The target is an FHA domain-containing protein from Actinomycetes: MVEPVSGLDEDVEATRVTLAPAPVLHLAFNTQRTVTAPSRVIIGRDPRDLGGRHPVAVVSPGRQLSRTHAAIEVNDAGQILVTALDTPNGVELLTAPPQWLTPDTPTVIPDGTKLLLGDVECVVTLT

The starting design is a 64-residue helical minibinder: GIRERFLRQLRIYRREARTEEEELRFSREFRRELQEFYRREGDEELYREIRDYFNRVFARRFDF

This is the structural model for those sequences.
């Protein structure tokens, strides 16, 4: 085994193949600045901690977003999963045609999908 | 027409729902019916109008 020459550029360690970067969610809400978050979040006006998810508090001017509204996570395959909680206004994928998510059922969405969460829109991207 | 039918149904649901659990059940039933309407008719503008009104009305009733 040949060790790479270290100490010349400690920012580039090509031989550390066991340290894959953790996925990062980017949540672009139309009511606030984009939120950069870890790969398991709970979204709402005042989200409750559910299973150690990172809370993402969201401005909902008409309060059409529930306090605890939806969860987003990235699975081991690198797919984005959205789980709508059982709320009056739910989660809609703004696709053609639009799709309401079944509550409590994880749904895989493509990178860059736009969600409707009551009066809030969110574009979900992954890096 | 279709708009008035959905608005009438929405008013009935709001009058009859007494608990958060009933509100959630009625919201699921309303969304299912609205999606079936869209699937059948394809009227995106009317779909959005009814959906947006529904989202405003249900959001204010209980503090979800």
């Amino acid at each position: 085994m040949v060790e790479p020459v270290s100490g010349l550029d400690e920012d580039v360690e090509a031989t550390r193949v066991t340290l894959a970067p953790a996925p990062v969610l980017h949540l672009a809400f139309n009511t606030q600045r984009t939120v950069t978050a870890p790969s398991r979040v709970i979204i709402g006006r005042d989200p409750r901690d559910l299973g150690g998810r990172h809370p993402v508090a969201v401005v909902s001017p008409g309060r059409q977003l529930s306090r605890t509204h939806a969860a987003i996570e990235v699975n081991d395959a690198g797919q984005i999963l959205v789980t709508a909680l059982d709320t009056p206004n739910g989660v809609e994928l703004l696709t053609a045609p639009p799709q309401w998510l079944t509550p409590d059922t994880p749904t895989v969405i493509p990178d860059g999908t736009k969600l409707l969460l009551g009066d809030v829109e969110c574009v979900v991207t992954l890096t | 027409g279709i708009r008035e039918r959905f608005l009438r149904q929405l008013r009935i649901y709001r009058r009859e729902a007494r608990t958060e659990e009933e509100e959630l059940r009625f919201s699921r039933e309303f969304r299912r019916e609205l999606q079936e309407f869209y699937r059948r008719e394809g009227d995106e503008e009317l779909y959005r109008e009814i959906r947006d009104y529904f989202n405003r009305v249900f959001a204010r009733r209980f503090d979800f």

The site consists mostly of target loops. The binder's second helix lies against target Asp86, Thr87 and Pro88, and joins the third helix around target Pro98 and Trp100, beside Glu92. The binder's tail reaches a basic patch of target Arg45, Arg63 and Arg67. All structures and shifts in binding described here are computed, with no measurement to confirm them.

The first candidate changes arginine 25 to glutamate, glutamine 35 to leucine and phenylalanine 54 to methionine. Binder Arg25 has no stable contact, Gln35 rests on target Trp100, and Phe54 grazes target Pro88 and Asn89. Computed binding holds about level, so the starting design remains the running best. The leucine still meets target Trp100 and the other positions stay peripheral, which may explain the indifference.

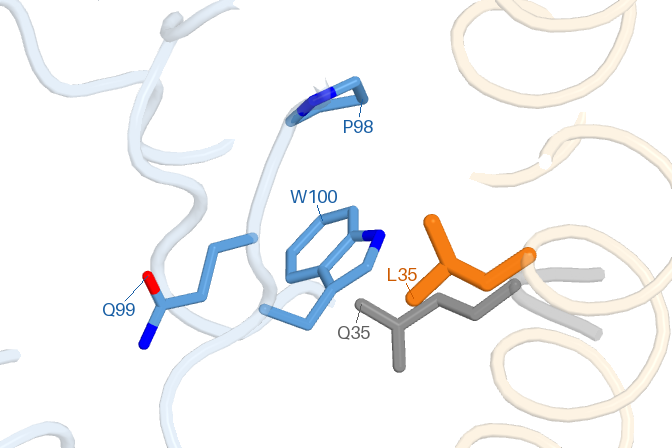
Glutamine 35 to leucine near target Pro98, Gln99 and Trp100, with the old side chain gray, the new one orange and target residues blue. Here and below, any dashes link polar atoms that lie close in one sampled model; a bond that most other predictions lack is treated as absent in the text.

Next come leucine 24 to methionine, arginine 31 to threonine and aspartate 63 to glutamate. The leucine covers target Asp86 through Pro88, the arginine hydrogen-bonds to that proline's backbone, and the aspartate pairs with the basic patch. Computed binding goes down sharply. No reliable pose emerges, so the cause cannot be traced.

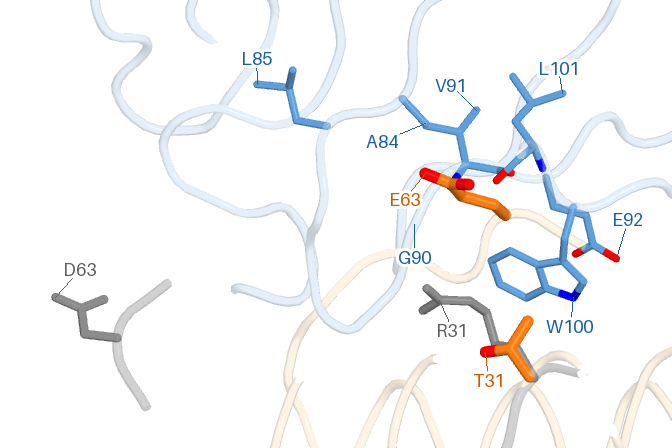
Aspartate 63 to glutamate and arginine 31 to threonine, overlaid on the earlier pose, with target Gly90, Glu92 and Trp100.

Another candidate changes serine 27 to alanine, arginine 28 to lysine, tyrosine 47 to phenylalanine and phenylalanine 54 to leucine. The serine touches target Pro88, the arginine pairs with Asp86, the tyrosine hydrogen-bonds to Glu92 and Trp100, and binder Phe54 is marginal. Computed binding goes far down. The binder cannot be placed with confidence, leaving no single change to blame.

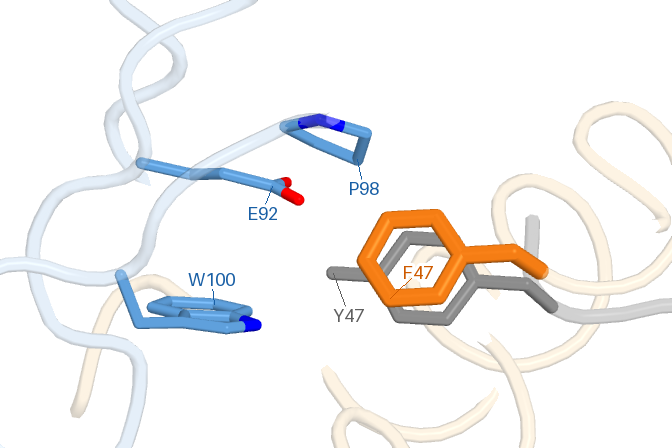
Tyrosine 47 to phenylalanine, overlaid on the earlier pose, with target Glu92, Pro98 and Trp100.

Tyrosine 38 to aspartate, tyrosine 47 to tryptophan and phenylalanine 54 to lysine follow. Both tyrosines lean on target Pro98, and binder Tyr38 also covers target Pro97. Computed binding drops steeply, with no dependable pose. Charges may be poor substitutes for rings beside the target's prolines.

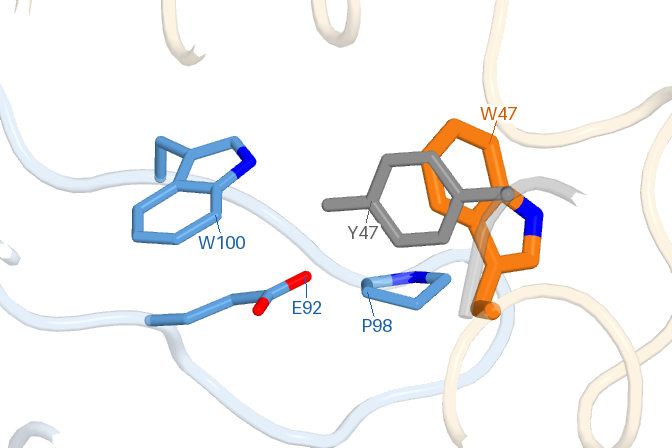
Tyrosine 47 to tryptophan, with target Glu92, Pro98 and Trp100.

The next candidate combines arginine 5 to glutamate, glutamate 44 to leucine and tyrosine 47 to phenylalanine. Only the tyrosine has steady contacts, including its bonds to target Glu92 and Trp100. Computed binding goes up, making this the running best. On the third helix, Leu44 now meets target Pro98, and Phe47 lies against target Glu92, Pro98 and Trp100. Binder Phe58 also settles onto target Pro88. Broader nonpolar contact plausibly outweighs the lost hydrogen bonds.

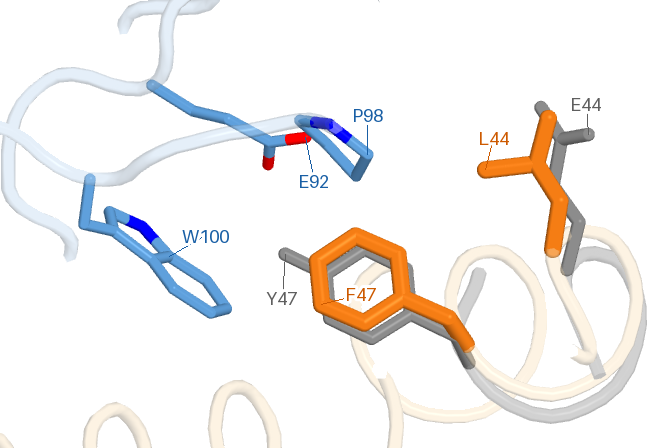
Tyrosine 47 to phenylalanine and glutamate 44 to leucine, with target Glu92, Pro98 and Trp100.

Onto that design go glutamate 23 to leucine, glutamine 35 to leucine, phenylalanine 54 to methionine and arginine 60 to glycine. The glutamine here bonds to the backbone of target Pro98 and Trp100, while the others touch little or nothing. Computed binding goes up, and all four changes carry forward. Binder Leu23 reaches target Pro88, Leu35 lies on target Pro98 and Trp100, and Asn55 gains a bond to target Gly118. The changes at 35 and 54 appeared earlier without benefit, so Leu23 or the flexible Gly60 may matter more.

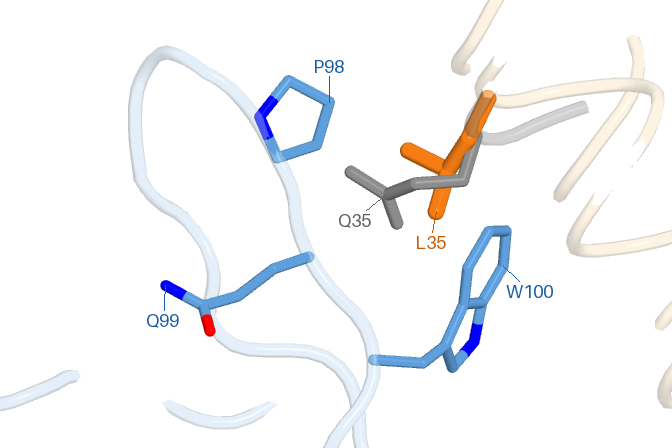
Glutamine 35 to leucine, with target Pro98, Gln99 and Trp100.

Serine 27 to asparagine, tyrosine 38 to phenylalanine and arginine 51 to lysine come next. The serine bonds to target Pro88's backbone, the tyrosine covers Pro97 and Pro98, and the arginine forms a salt bridge with Glu92 while lying against Trp100 and Leu116. Computed binding falls a long way, and the pose is uncertain. Lysine keeps the charge but may lack the reach and flat face needed here.

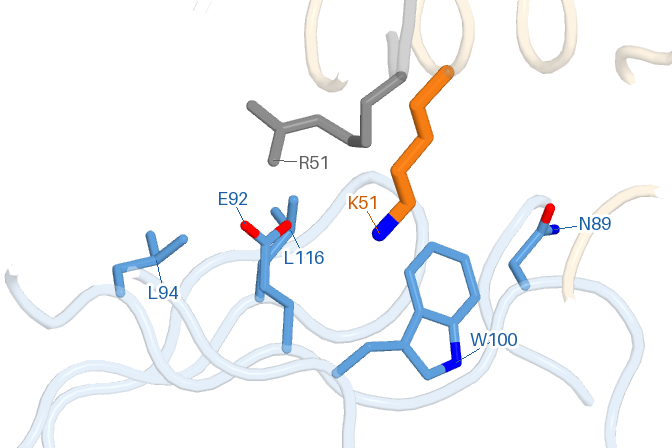
Arginine 51 to lysine, with target Glu92, Trp100 and Leu116.

A further candidate changes arginine 28 to asparagine, arginine 31 to phenylalanine and asparagine 55 to arginine. These residues make polar links to target Asp86, Pro88, Asn89 and Gly118. The result is a large fall in computed binding. No trustworthy pose remains, though disrupting those links together is a plausible cause.

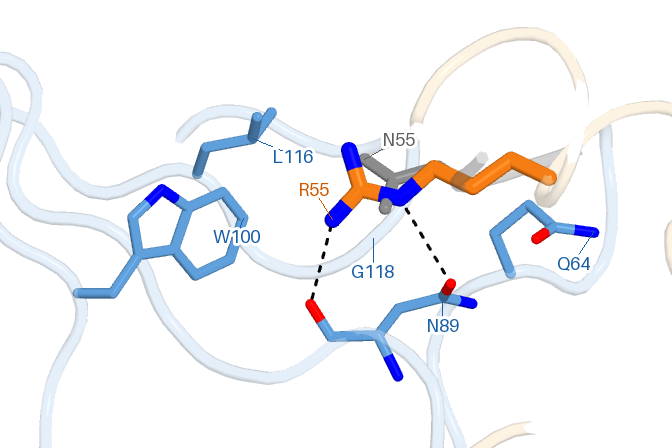
Asparagine 55 to arginine, with target Gln64, Asn89 and Gly118.

Arginine 28 to histidine is then joined by leucine 35 to alanine and arginine 61 to leucine. Binder Arg28 pairs with target Asp86, Leu35 touches target Pro98 and Trp100, and Arg61 has no steady partner. Computed binding goes up, giving a new running best. The histidine hydrogen-bonds to target Asp86, the alanine only brushes Trp100, and the leucine stays free. Binder Arg31 and Gly60 gain bonds to the backbones of target Thr87 and Arg63, respectively, suggesting a better overall seating.

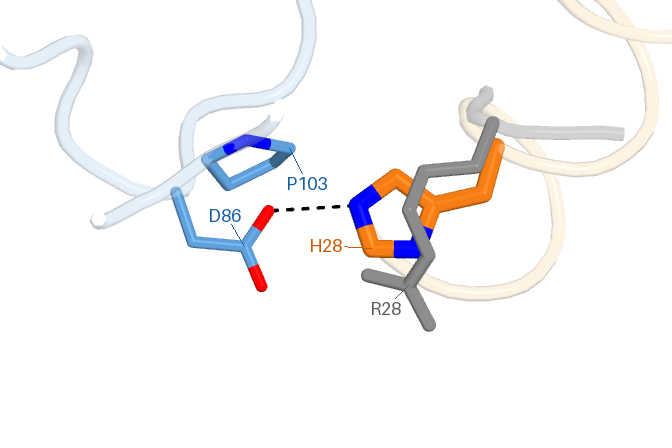
Arginine 28 to histidine, with target Asp86 and Pro103.

The following candidate changes alanine 35 to glutamate, tyrosine 53 to arginine, methionine 54 to lysine and alanine 59 to tyrosine. Only binder Ala59 has a firm contact, with target Gln64. Computed binding goes down. Yet the glutamate hydrogen-bonds to target Trp100, the lysine to Pro88 and Asn89, and the tyrosine to Arg63. These bonds may not repay the cost of stripping water from charged groups and losing contacts at binder Phe58, Gly60 and Phe64.

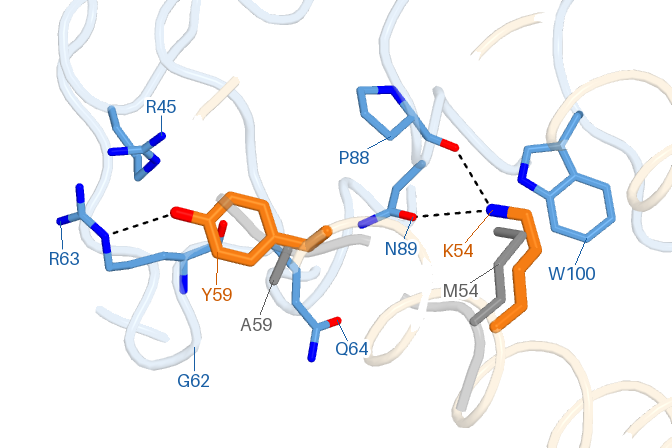
Alanine 59 to tyrosine and methionine 54 to lysine, with target Arg63, Gln64, Pro88 and Asn89.

Next are tyrosine 38 to leucine, phenylalanine 47 to valine and alanine 59 to serine. Both rings touch target Pro98, and the alanine touches Gln64. Computed binding goes down heavily. The serine keeps its contact, but the leucine loses target Pro97 and the valine has no steady partner. The smaller side chains probably cannot span this surface.

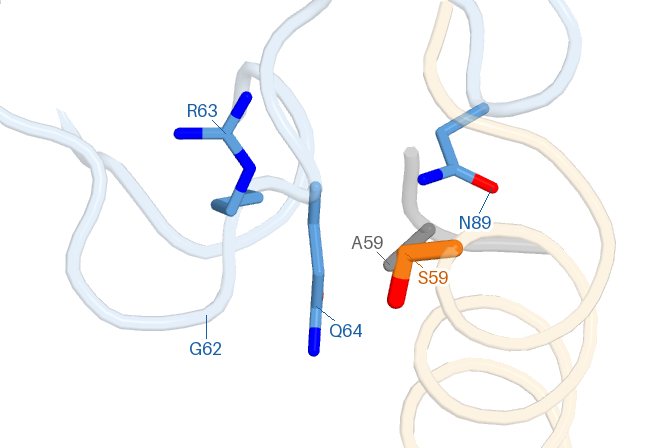
Alanine 59 to serine, with target Arg63, Gln64 and Asn89.

Leucine 24 to lysine, arginine 51 to lysine, arginine 56 to lysine and phenylalanine 58 to tyrosine arrive together. Binder Leu24 and Phe58 rest on target Pro88, Arg51 pairs with target Glu92, and Arg56 skims target Gln64. Computed binding plunges, with no credible pose. Added polarity around the proline and the loss of binder Arg51 could both contribute.

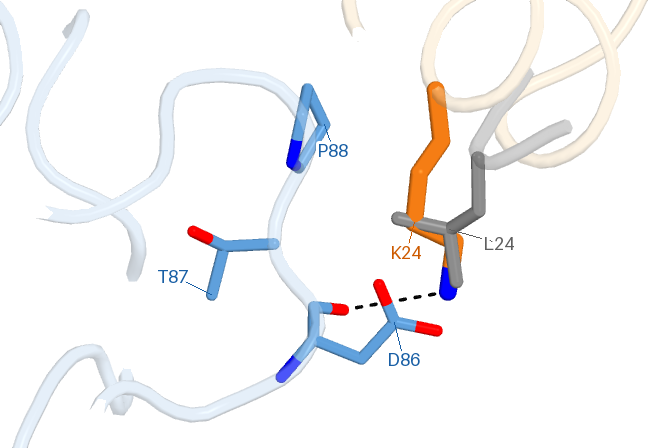
Leucine 24 to lysine, with target Asp86, Thr87 and Pro88.

Another candidate changes histidine 28 to arginine, alanine 35 to leucine, phenylalanine 47 to tyrosine and tyrosine 53 to arginine. The histidine bonds to target Asp86, the alanine and phenylalanine adjoin Trp100, and binder Tyr53 is free. Computed binding goes down. The salt bridge to target Asp86 and the hydroxyl's bonds to Glu92 and Trp100 return, but binder Phe58, Gly60 and Phe64 lose contacts. Those polar links may come at the expense of fit near the tail.

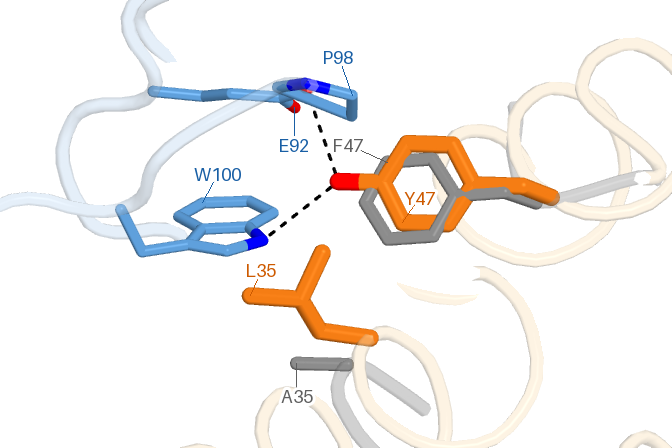
Phenylalanine 47 to tyrosine and alanine 35 to leucine, with target Glu92, Pro98 and Trp100.

Then come leucine 24 to lysine, asparagine 55 to alanine, glycine 60 to proline and phenylalanine 64 to leucine. The leucine and phenylalanine both cover target Thr87 and Pro88, the asparagine bonds to Asn89, and the glycine to Arg63. Computed binding declines. The lysine retains only target Asp86, the alanine shifts to Gln64, the proline loses the backbone bond, and binder Leu64 keeps target Pro88 but not Thr87. A looser hold on this loop is a likely reason.

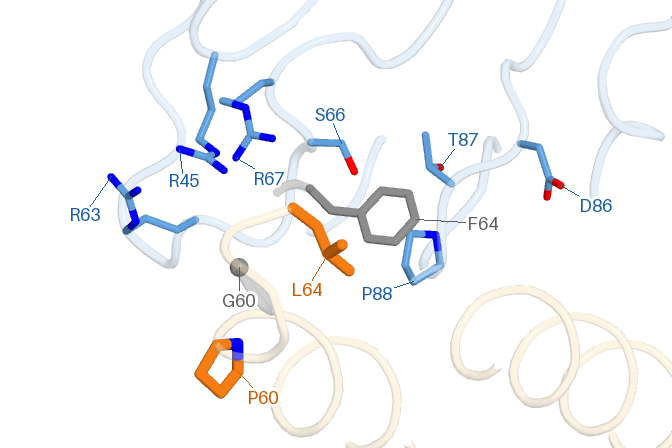
Phenylalanine 64 to leucine and glycine 60 to proline, with target Arg45, Arg63, Arg67 and Pro88.

Leucine 24 to alanine, tyrosine 38 to phenylalanine and leucine 44 to lysine all alter proline contacts, the first with target Pro88 and the others with Pro98. Computed binding goes far down. The alanine and lysine make no stable contact, and the phenylalanine misses target Pro97. Binder Asp63 regains salt bridges to target Arg45 and Arg63, apparently too little to offset the lost packing.

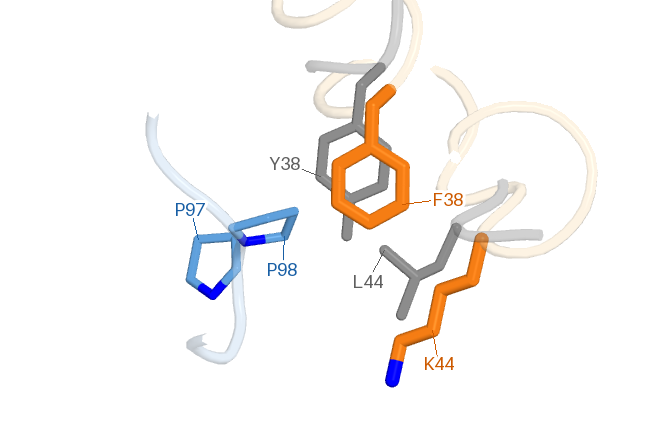
Tyrosine 38 to phenylalanine and leucine 44 to lysine, with target Pro97 and Pro98.

The next changes are leucine 23 to isoleucine, leucine 24 to phenylalanine and arginine 51 to asparagine. Both leucines touch target Pro88, and the arginine pairs with Glu92. Computed binding drops greatly, leaving the pose unresolved. Asparagine cannot form that salt bridge, and the reshaped nonpolar side chains may fit poorly.

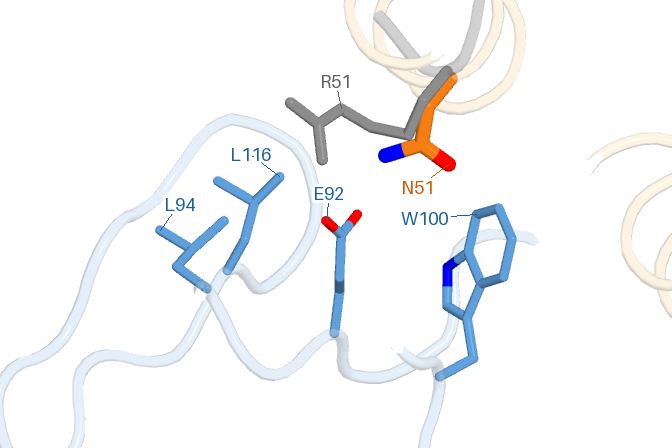
Arginine 51 to asparagine, overlaid on the earlier pose, with target Glu92, Trp100 and Leu116.

Serine 27 to phenylalanine accompanies arginine 51 to lysine, asparagine 55 to tyrosine and phenylalanine 64 to isoleucine. The serine and phenylalanine contact target Pro88, the arginine Glu92, and the asparagine Asn89 and Gly118. Computed binding goes down by a wide margin. Without a reliable pose, crowding by the new rings is only a guess.

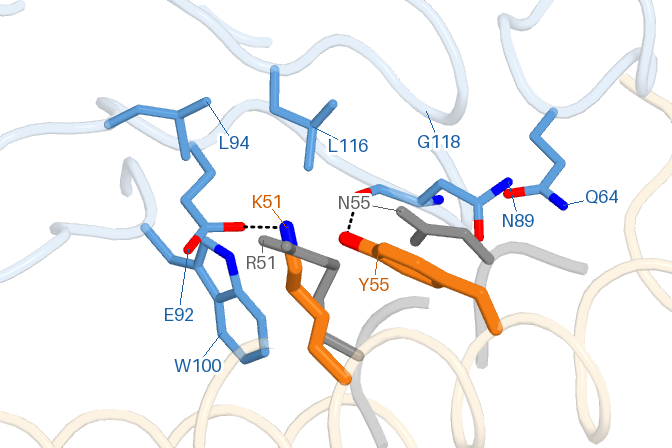
Asparagine 55 to tyrosine and arginine 51 to lysine, with target Asn89, Glu92, Trp100 and Gly118.

The best design overall is the candidate that introduces His28, Ala35 and Leu61, with computed binding far above the start: GIREEFLRQLRIYRREARTEEELLRFSHEFRRELAEFYRREGDLELFREIRDYMNRVFAGLFDF

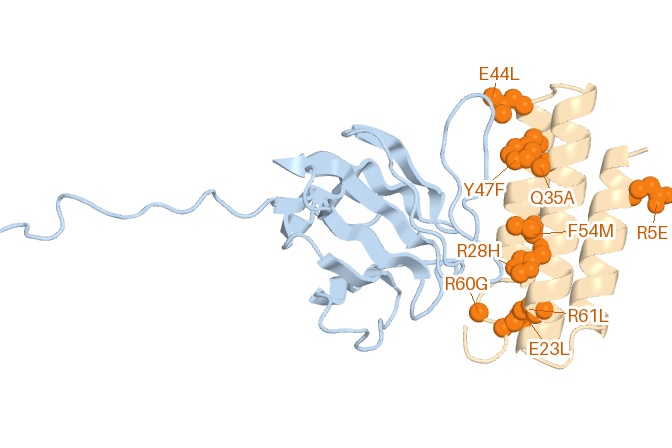
The final complex, with the target pale blue, the binder pale orange and side chains that differ from the start as orange spheres.

The predictions favor nonpolar cover over two target patches. Binder Leu23, Leu24, Phe58 and Phe64 surround target Pro88, while binder Tyr38, Leu44 and Phe47 cover target Pro97, Pro98 and Trp100. They also favor well-placed polar links: binder Arg51 to target Glu92, His28 to target Asp86, Ser27 and Arg31 to the target backbone at Pro88, and the backbones of Asn55 and Gly60 to target Asn89 and Arg63. Binder position 35 accepts leucine or alanine.

They disfavor shrinking or charging the side chains that cover the prolines, and replacing binder Leu24 or Arg51. Extra hydrogen bonds or salt bridges do not rescue candidates that lose that packing. Because every candidate combines several changes, each preference at a single position remains an inference.